# Fitting a nanobody to glycine cleavage protein H

How can a binder cover greasy side chains while satisfying the charges beside them? That is the problem at this site on glycine cleavage system protein H from Enterococcus, where hydrophobic strand residues lie near charged loops and a short acidic helix.

Target, possibly one domain of the protein: MKKIVFKETEHFWILFNGKEYVVGLTKLSQQALKTATHLELPKELQAFQQGEPLIECNFNQTVSKFVSPLTGVISSINEKINQDMQVLHTEDELDAWVLAFKDVEQDEFIAL

Starting nanobody: EVQLVESGGGLVQAGGSLRLSCVASGIISRFKVAAWYRQPPGNERDWVATIMGDLTFYADSVKGRFTVSRDNAKNTLYLQMNSLEPEDTATYYCWDFYRDIWGQGTLVTVSS

Here is the predicted structure of the unmutated complex.
Amino acid sequence: MKKIVFKETEHFWILFNGKEYVVGLTKLSQQALKTATHLELPKELQAFQQGEPLIECNFNQTVSKFVSPLTGVISSINEKINQDMQVLHTEDELDAWVLAFKDVEQDEFIAL
Amino acid sequence: EVQLVESGGGLVQAGGSLRLSCVASGIISRFKVAAWYRQPPGNERDWVATIMGDLTFYADSVKGRFTVSRDNAKNTLYLQMNSLEPEDTATYYCWDFYRDIWGQGTLVTVSS
Repeated sequence: MKKIVFKETEHFWILFNGKEYVVGLTKLSQQALKTATHLELPKELQAFQQGEPLIECNFNQTVSKFVSPLTGVISSINEKINQDMQVLHTEDELDAWVLAFKDVEQDEFIAL
Repeated sequence: EVQLVESGGGLVQAGGSLRLSCVASGIISRFKVAAWYRQPPGNERDWVATIMGDLTFYADSVKGRFTVSRDNAKNTLYLQMNSLEPEDTATYYCWDFYRDIWGQGTLVTVSS
């Protein structure tokens, strides 16, 4: 049975929805992005290994990066982020989704 | 205490349509992350569809034929099933992520 599973790291929450692994920002990450001016998101079908730079966060004078919580392939992106960064600042952190993965290394997700 | 109650199952001929409903009884804020599963006779419970905020996800076997939706004012999750096939015969269950609870199921039988 493919069960829906939720896990949370320091910077990301990850929800396996039966097919894909949806990734979003924890409240901690939302707080860290209060002054961010832009996020550079990966593209669909781009592959990542756990620990690789995934999202570039631009601030007025600095650039920071969130690293990938998973090894996998990008299956979707929240395109609304490109139009309005405020979509990432949410009361319910599950509303702050950023991207989804497919073809994930399951042992890495289980170990989180 | 919250309970989920599915309804709308029944006997339908192949090619037909059914709409399943899942109503939360008791106090529940709303279906934010929820899913439909099905259990064919003599088989394991399989994932069918997930709704998460504005996102919907579908098992390949039902994509294009089934639509999951919700009405938060009625605290109800829906599954619209079109172009039904005999292989869709199963007991259908709804599942609520926040409470991690299941309904009792509603039987769908699709005849040739």

Numbering is sequential along each chain, not by antibody convention. Every structure and outcome here is computed, and none is measured. Each design is compared with the best so far, the working design.

## Design 1

Does D54→Y enhance affinity over the starting nanobody?

Prediction: No, affinity is diminished. Binder D54, in CDR2, has no steady target contact, yet with tyrosine the complex cannot be modelled confidently. The contacts offer no explanation.

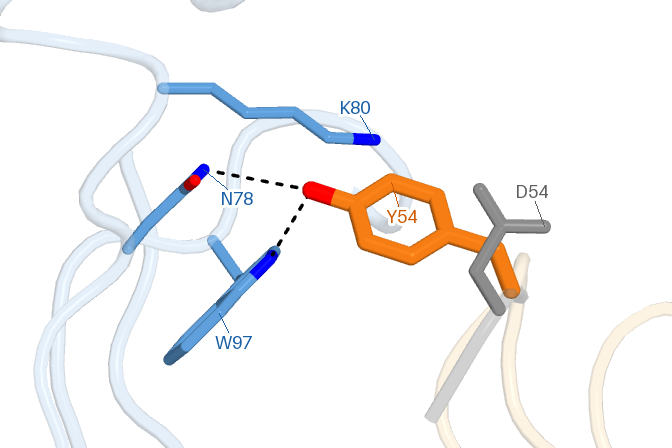
D54→Y near target N78, K80 and W97, with the old side chain gray, the new orange and the target blue. In every panel, a dashed line is a polar contact in that particular model; only those that persist from model to model count as bonds in the text.

## Design 2

Does L55→V + F57→L bind better or worse than the working design?

Prediction: Worse. In CDR2, L55 rests against target W97, and F57 covers target N17, E20 and V22. Both replacements are smaller and may cover too little, but no reliable pose emerges to show it.

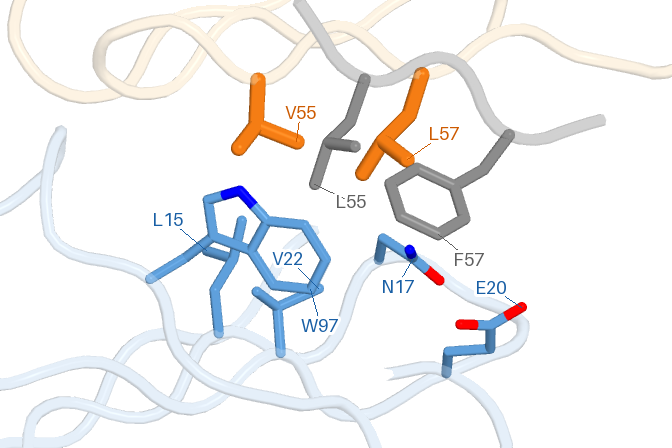
L55→V + F57→L with target L15, N17, E20, V22 and W97.

## Design 3

Is M52→V + L55→V + F57→Y an improvement?

Prediction: No, a step backward, with an uncertain pose. Binder M52 reaches from CDR2 to target W13, L15 and V22. Short valines at 52 and 55 may fall short of the target, though the three swaps cannot be separated here.

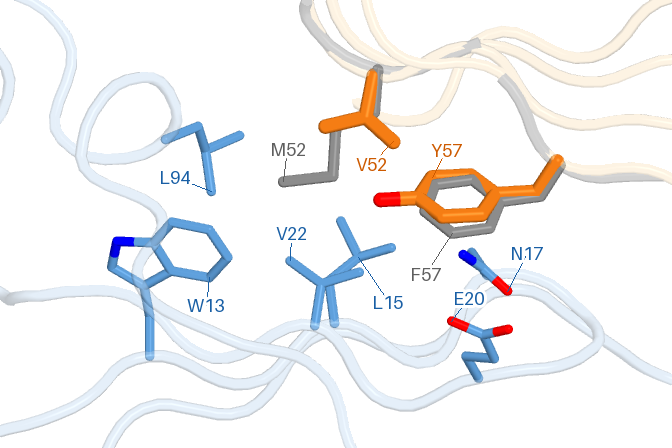
M52→V and F57→Y laid onto the earlier pose, near target W13, L15, N17 and V22.

## Design 4

Does F57→L + Y58→Q + Y98→F leave binding intact?

Prediction: No, it impairs binding, and the placement is doubtful. Binder Y58 only grazes target K19, as Y98 in CDR3 does target D92 and L94. Losing the well-packed ring at 57 is a plausible but unproven cause.

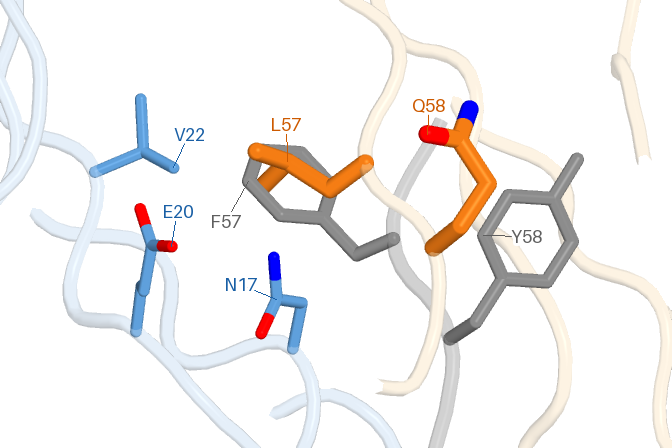
F57→L and Y58→Q with target N17, E20 and V22.

## Design 5

Is F57→W a gain-of-affinity swap?

Prediction: Yes, affinity improves greatly. Tryptophan keeps the packing on target N17, E20 and V22 and adds a hydrogen bond to E20. The binder's Y58 backbone also bonds to target K19, while M52 trades target L15 for L94. The broader ring probably seats CDR2 better. This becomes the working design.

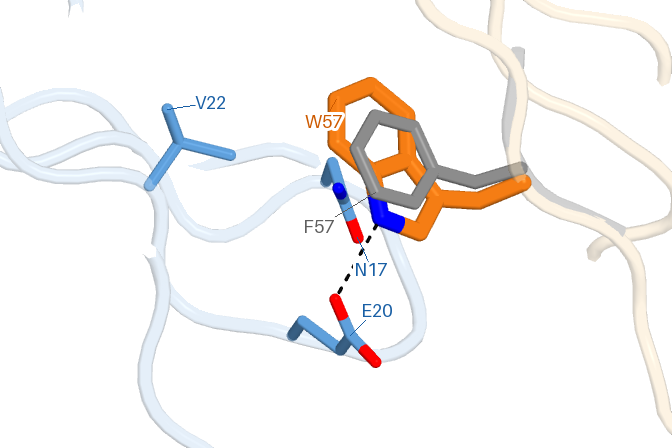
F57→W with target N17, E20 and V22.

## Design 6

If W57→Y were the only difference, would binding remain the same?

Prediction: Yes, about the same. Tyrosine still lies against target N17 and E20, without the V22 contact or the hydrogen bond. That bond therefore looks dispensable, and an aromatic ring with a polar group may be enough. W57 stays.

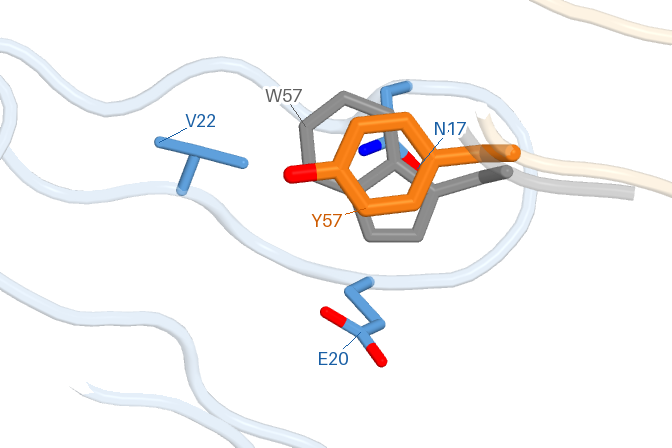
W57→Y with target N17, E20 and V22.

## Design 7

Does L55→I enhance affinity?

Prediction: No, affinity is diminished. Isoleucine still meets target W97, but binder M52, D54 and W57 lose contacts with target V22, K80 and E20, respectively. Branching beside the backbone may disturb CDR2, which would also fit the earlier valines at 55.

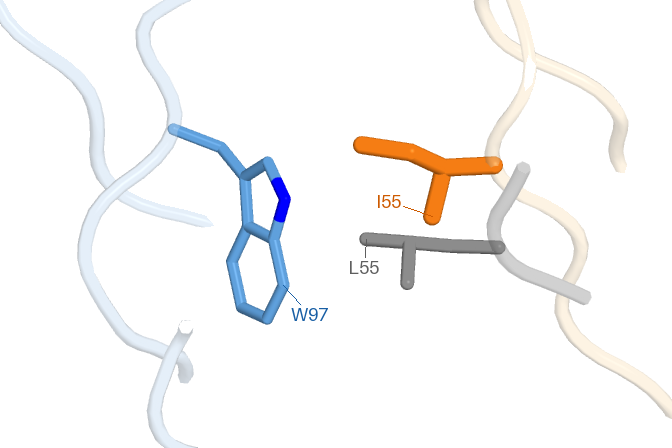
L55→I with target W97.

## Design 8

Does V33→L + Y98→R bind better or worse?

Prediction: Better. In CDR1, leucine packs against target L15 and L94, which valine hardly reaches. Arginine gives up tyrosine's hydrogen bond to target D92 and its packing on L94, finding no steady partner. The extra hydrophobic reach at 33 is the likelier explanation, though it is not isolated. Both swaps carry forward.

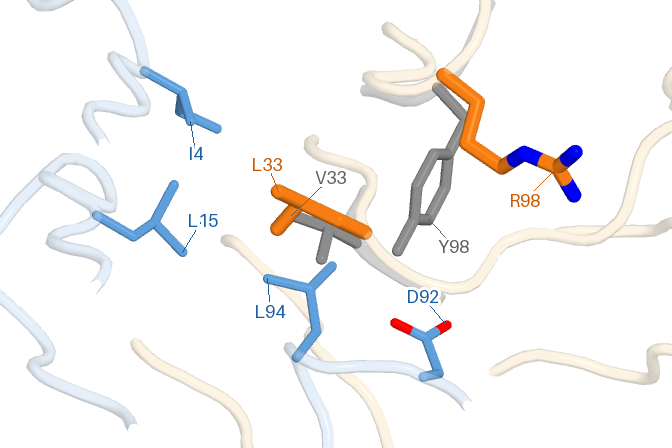
V33→L + Y98→R with target I4, L15, D92 and L94.

## Design 9

Is T50→N + M52→F + L55→D + F97→L an improvement?

Prediction: No, a large step backward, with no dependable pose. The swaps disturb four contact points: T50 on target I4 and N17, M52 on target W13 and L94, L55 on target W97, and CDR3's F97 on target F6. A carboxylate facing tryptophan is one suspect among several.

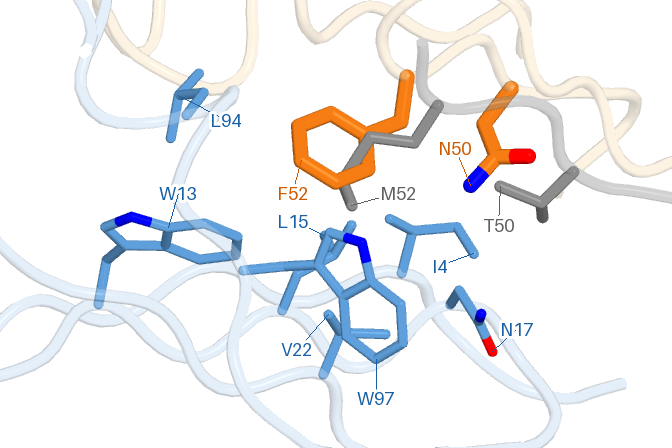
T50→N and M52→F near target I4, W13, N17 and L94.

## Design 10

Does I28→F + M52→L + G53→S + R99→E leave binding intact?

Prediction: Yes, and it improves it. Binder S53 forms a hydrogen bond to target D95, where glycine makes no steady contact. L52 keeps target L94 but releases W13, and positions 28 and 99 have no lasting partner before or after. The serine's hydroxyl may explain the gain, but all four swaps arrive and carry forward together.

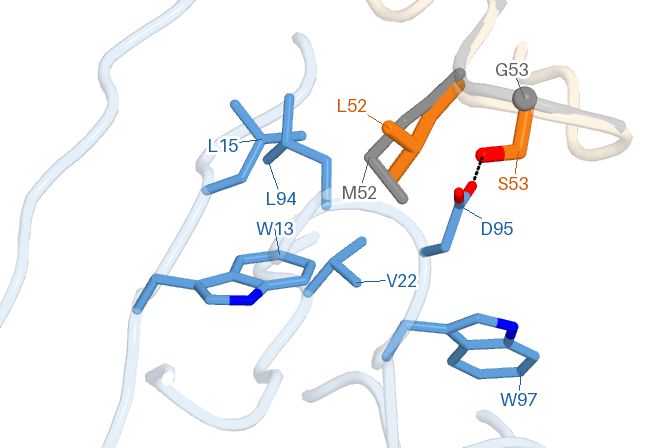
M52→L and G53→S near target W13, L94 and D95.

## Design 11

Is R30→D + L33→G + L52→M + Y58→R a gain-of-affinity combination?

Prediction: No, it sharply reduces affinity. Glycine abandons the packing on target L15, and binder D30 puts negative charge near target D92. Either could outweigh M52's broader contact with target W13, L15 and L94. Binder R58 finds no steady partner.

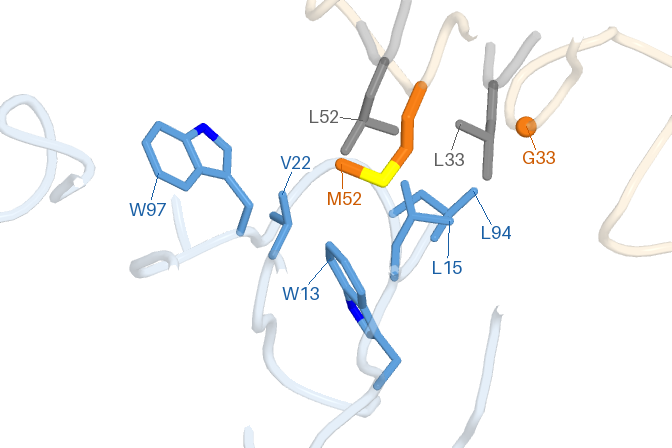
L33→G and L52→M near target W13, L15 and L94.

## Design 12

If K32→N + L33→H were the only difference, would binding remain the same?

Prediction: No, it would decrease greatly. Binder K32 lies along target D92, L94 and D95, forming a salt bridge with D95, which asparagine merely brushes. Histidine leaves target L15 for L94 and a hydrogen bond to D95. That bond seems poor compensation for a lost charge pair and hydrophobic contact.

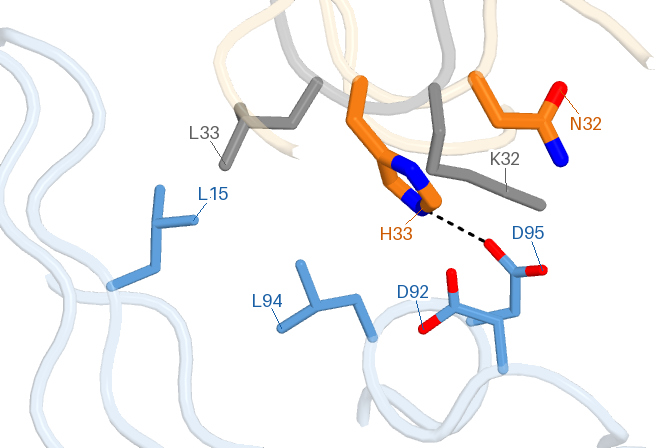
K32→N + L33→H with target L15, D92, L94 and D95.

## Design 13

Does A35→L + F97→M enhance affinity?

Prediction: No, affinity is greatly diminished. Methionine keeps target F6 and exchanges L94 for V5, while leucine loses alanine's light touch on target I4. Framework Y37 loses its hydrogen bonds to the backbone of target K2 and I4, so added bulk at 35 may displace the target's N-terminal segment.

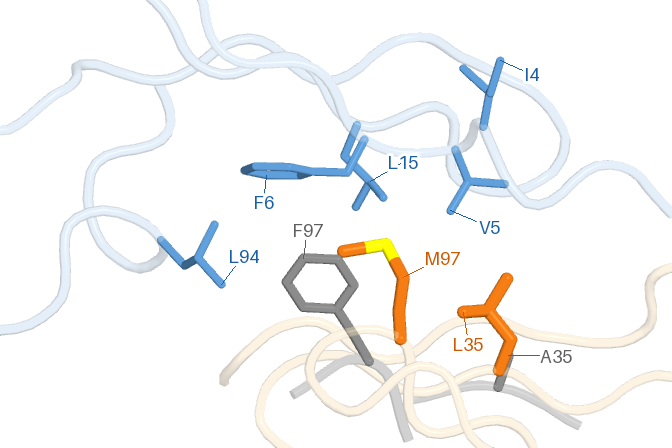
A35→L + F97→M with target I4, V5, F6, L15 and L94.

## Design 14

Does L52→R + F97→D bind better or worse?

Prediction: Much worse. Arginine still touches target L94, but aspartate loses phenylalanine's contacts with target F6 and L94. Binder K32 also loses its salt bridge to target D95. Charges on this hydrophobic patch probably shed water without adequate compensation.

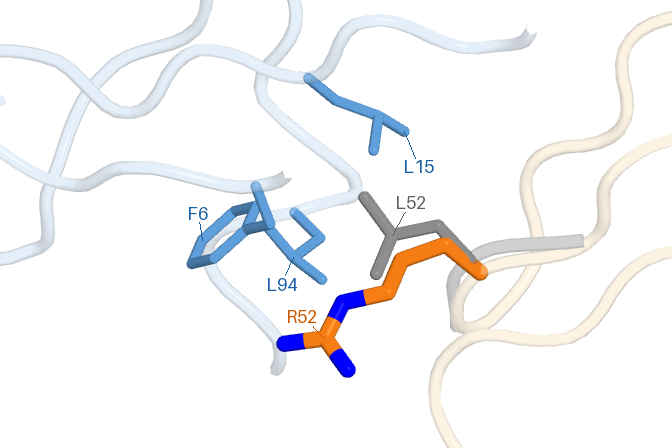
L52→R with target F6, L15 and L94, the old binder laid onto the new pose.

## Design 15

Is T50→G + L55→F + F97→I an improvement?

Prediction: Yes, an improvement. Binder F55 keeps the contact with target W97, now between two aromatics. Glycine surrenders threonine's contacts with target I4 and N17, and I97 only skims target I4 and F6. Yet binder L33, W47 and L52 gain packing on target F6, I4 and L15, respectively, perhaps because smaller neighbors let them approach. All three swaps carry forward.

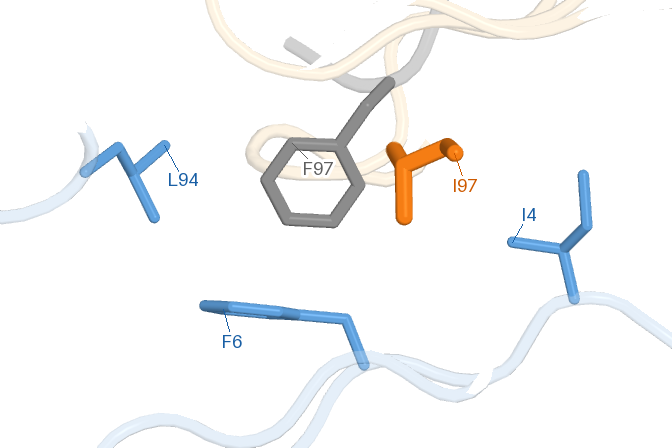
F97→I with target I4, F6 and L94.

## Design 16

Does S53→G + F55→S + R98→T leave binding intact?

Prediction: No, it severely impairs binding, leaving the pose unresolved. The swaps remove serine's hydrogen bond to target D95, the ring against target W97, and the salt bridge that arginine now makes with target D92. Their separate costs are unknown.

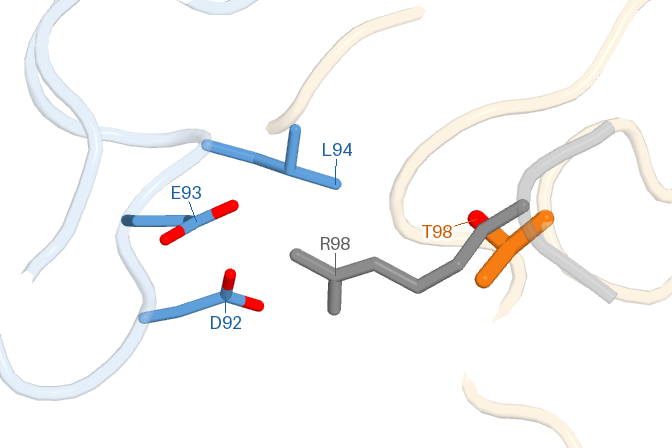
R98→T with target D92, E93 and L94.

## Design 17

Is L33→Y a gain-of-affinity swap?

Prediction: No, it greatly reduces affinity. Leucine fits against target F6 and L15, whereas tyrosine turns toward target D92, L94 and D95, hydrogen bonding to D95. Framework contacts with target I4 are also lost. This lone swap suggests that new polar bonds cannot replace a snug hydrophobic fit here.

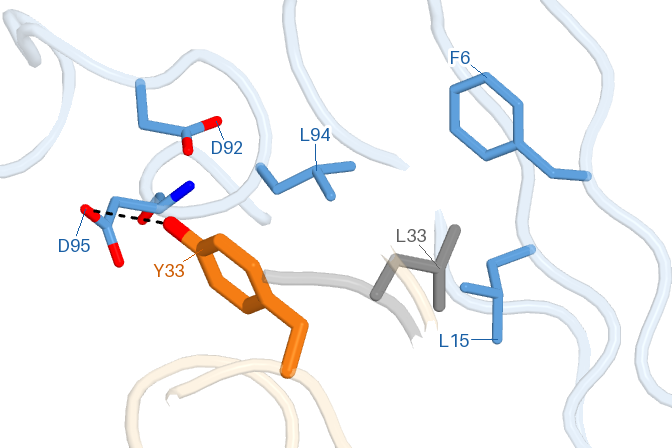
L33→Y with target F6, L15, D92, L94 and D95.

## Design 18

If L33→F + S53→D were the only difference, would binding remain the same?

Prediction: No, it would decrease greatly, and no trustworthy pose appears. Phenylalanine may be too bulky for leucine's place against target F6 and L15. Aspartate replaces the hydroxyl bonded to target D95 with a potentially repelling charge.

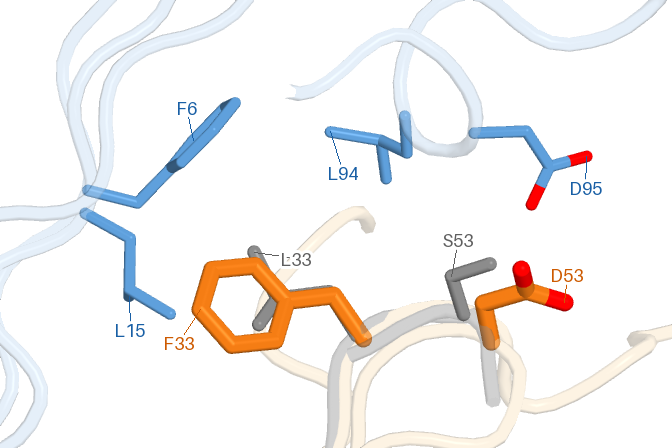
L33→F + S53→D laid onto the earlier pose, with target F6, L15, L94 and D95.

## What this target wants

Design 15 is the best overall, with a confidently modelled interface and far better predicted binding than the start.

Final sequence: EVQLVESGGGLVQAGGSLRLSCVASGIFSRFKLAAWYRQPPGNERDWVAGILSDFTWYADSVKGRFTVSRDNAKNTLYLQMNSLEPEDTATYYCWDIREDIWGQGTLVTVSS

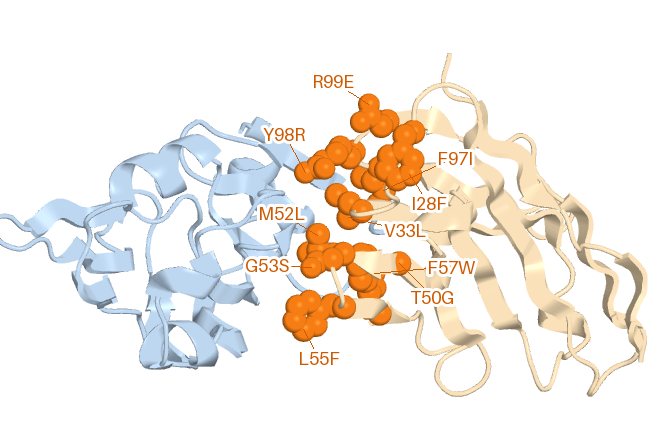
The final complex, target pale blue and binder pale orange, with side chains that differ from the start as orange spheres.

The predictions favor a closely fitted hydrophobic center: binder L33 against target F6 and L15, L52 against target W13, L15, V22 and L94, and leucine or phenylalanine at 55 against target W97. Position 57 suits tryptophan or tyrosine near target N17. Binder Y37, W47 and W95 hold target I4.

Around that center, the favored design answers target D95 with a positive K32 and the hydroxyl of S53, target D92 with R98, and target K19 with D60.

The clearest warnings, from single swaps, are against tyrosine at 33 or 54 and isoleucine at 55. Combined swaps more tentatively argue against charges at 52, 55 or 97, acids near target D92 and D95, bulk at 35, and stripping away the side chain at 33.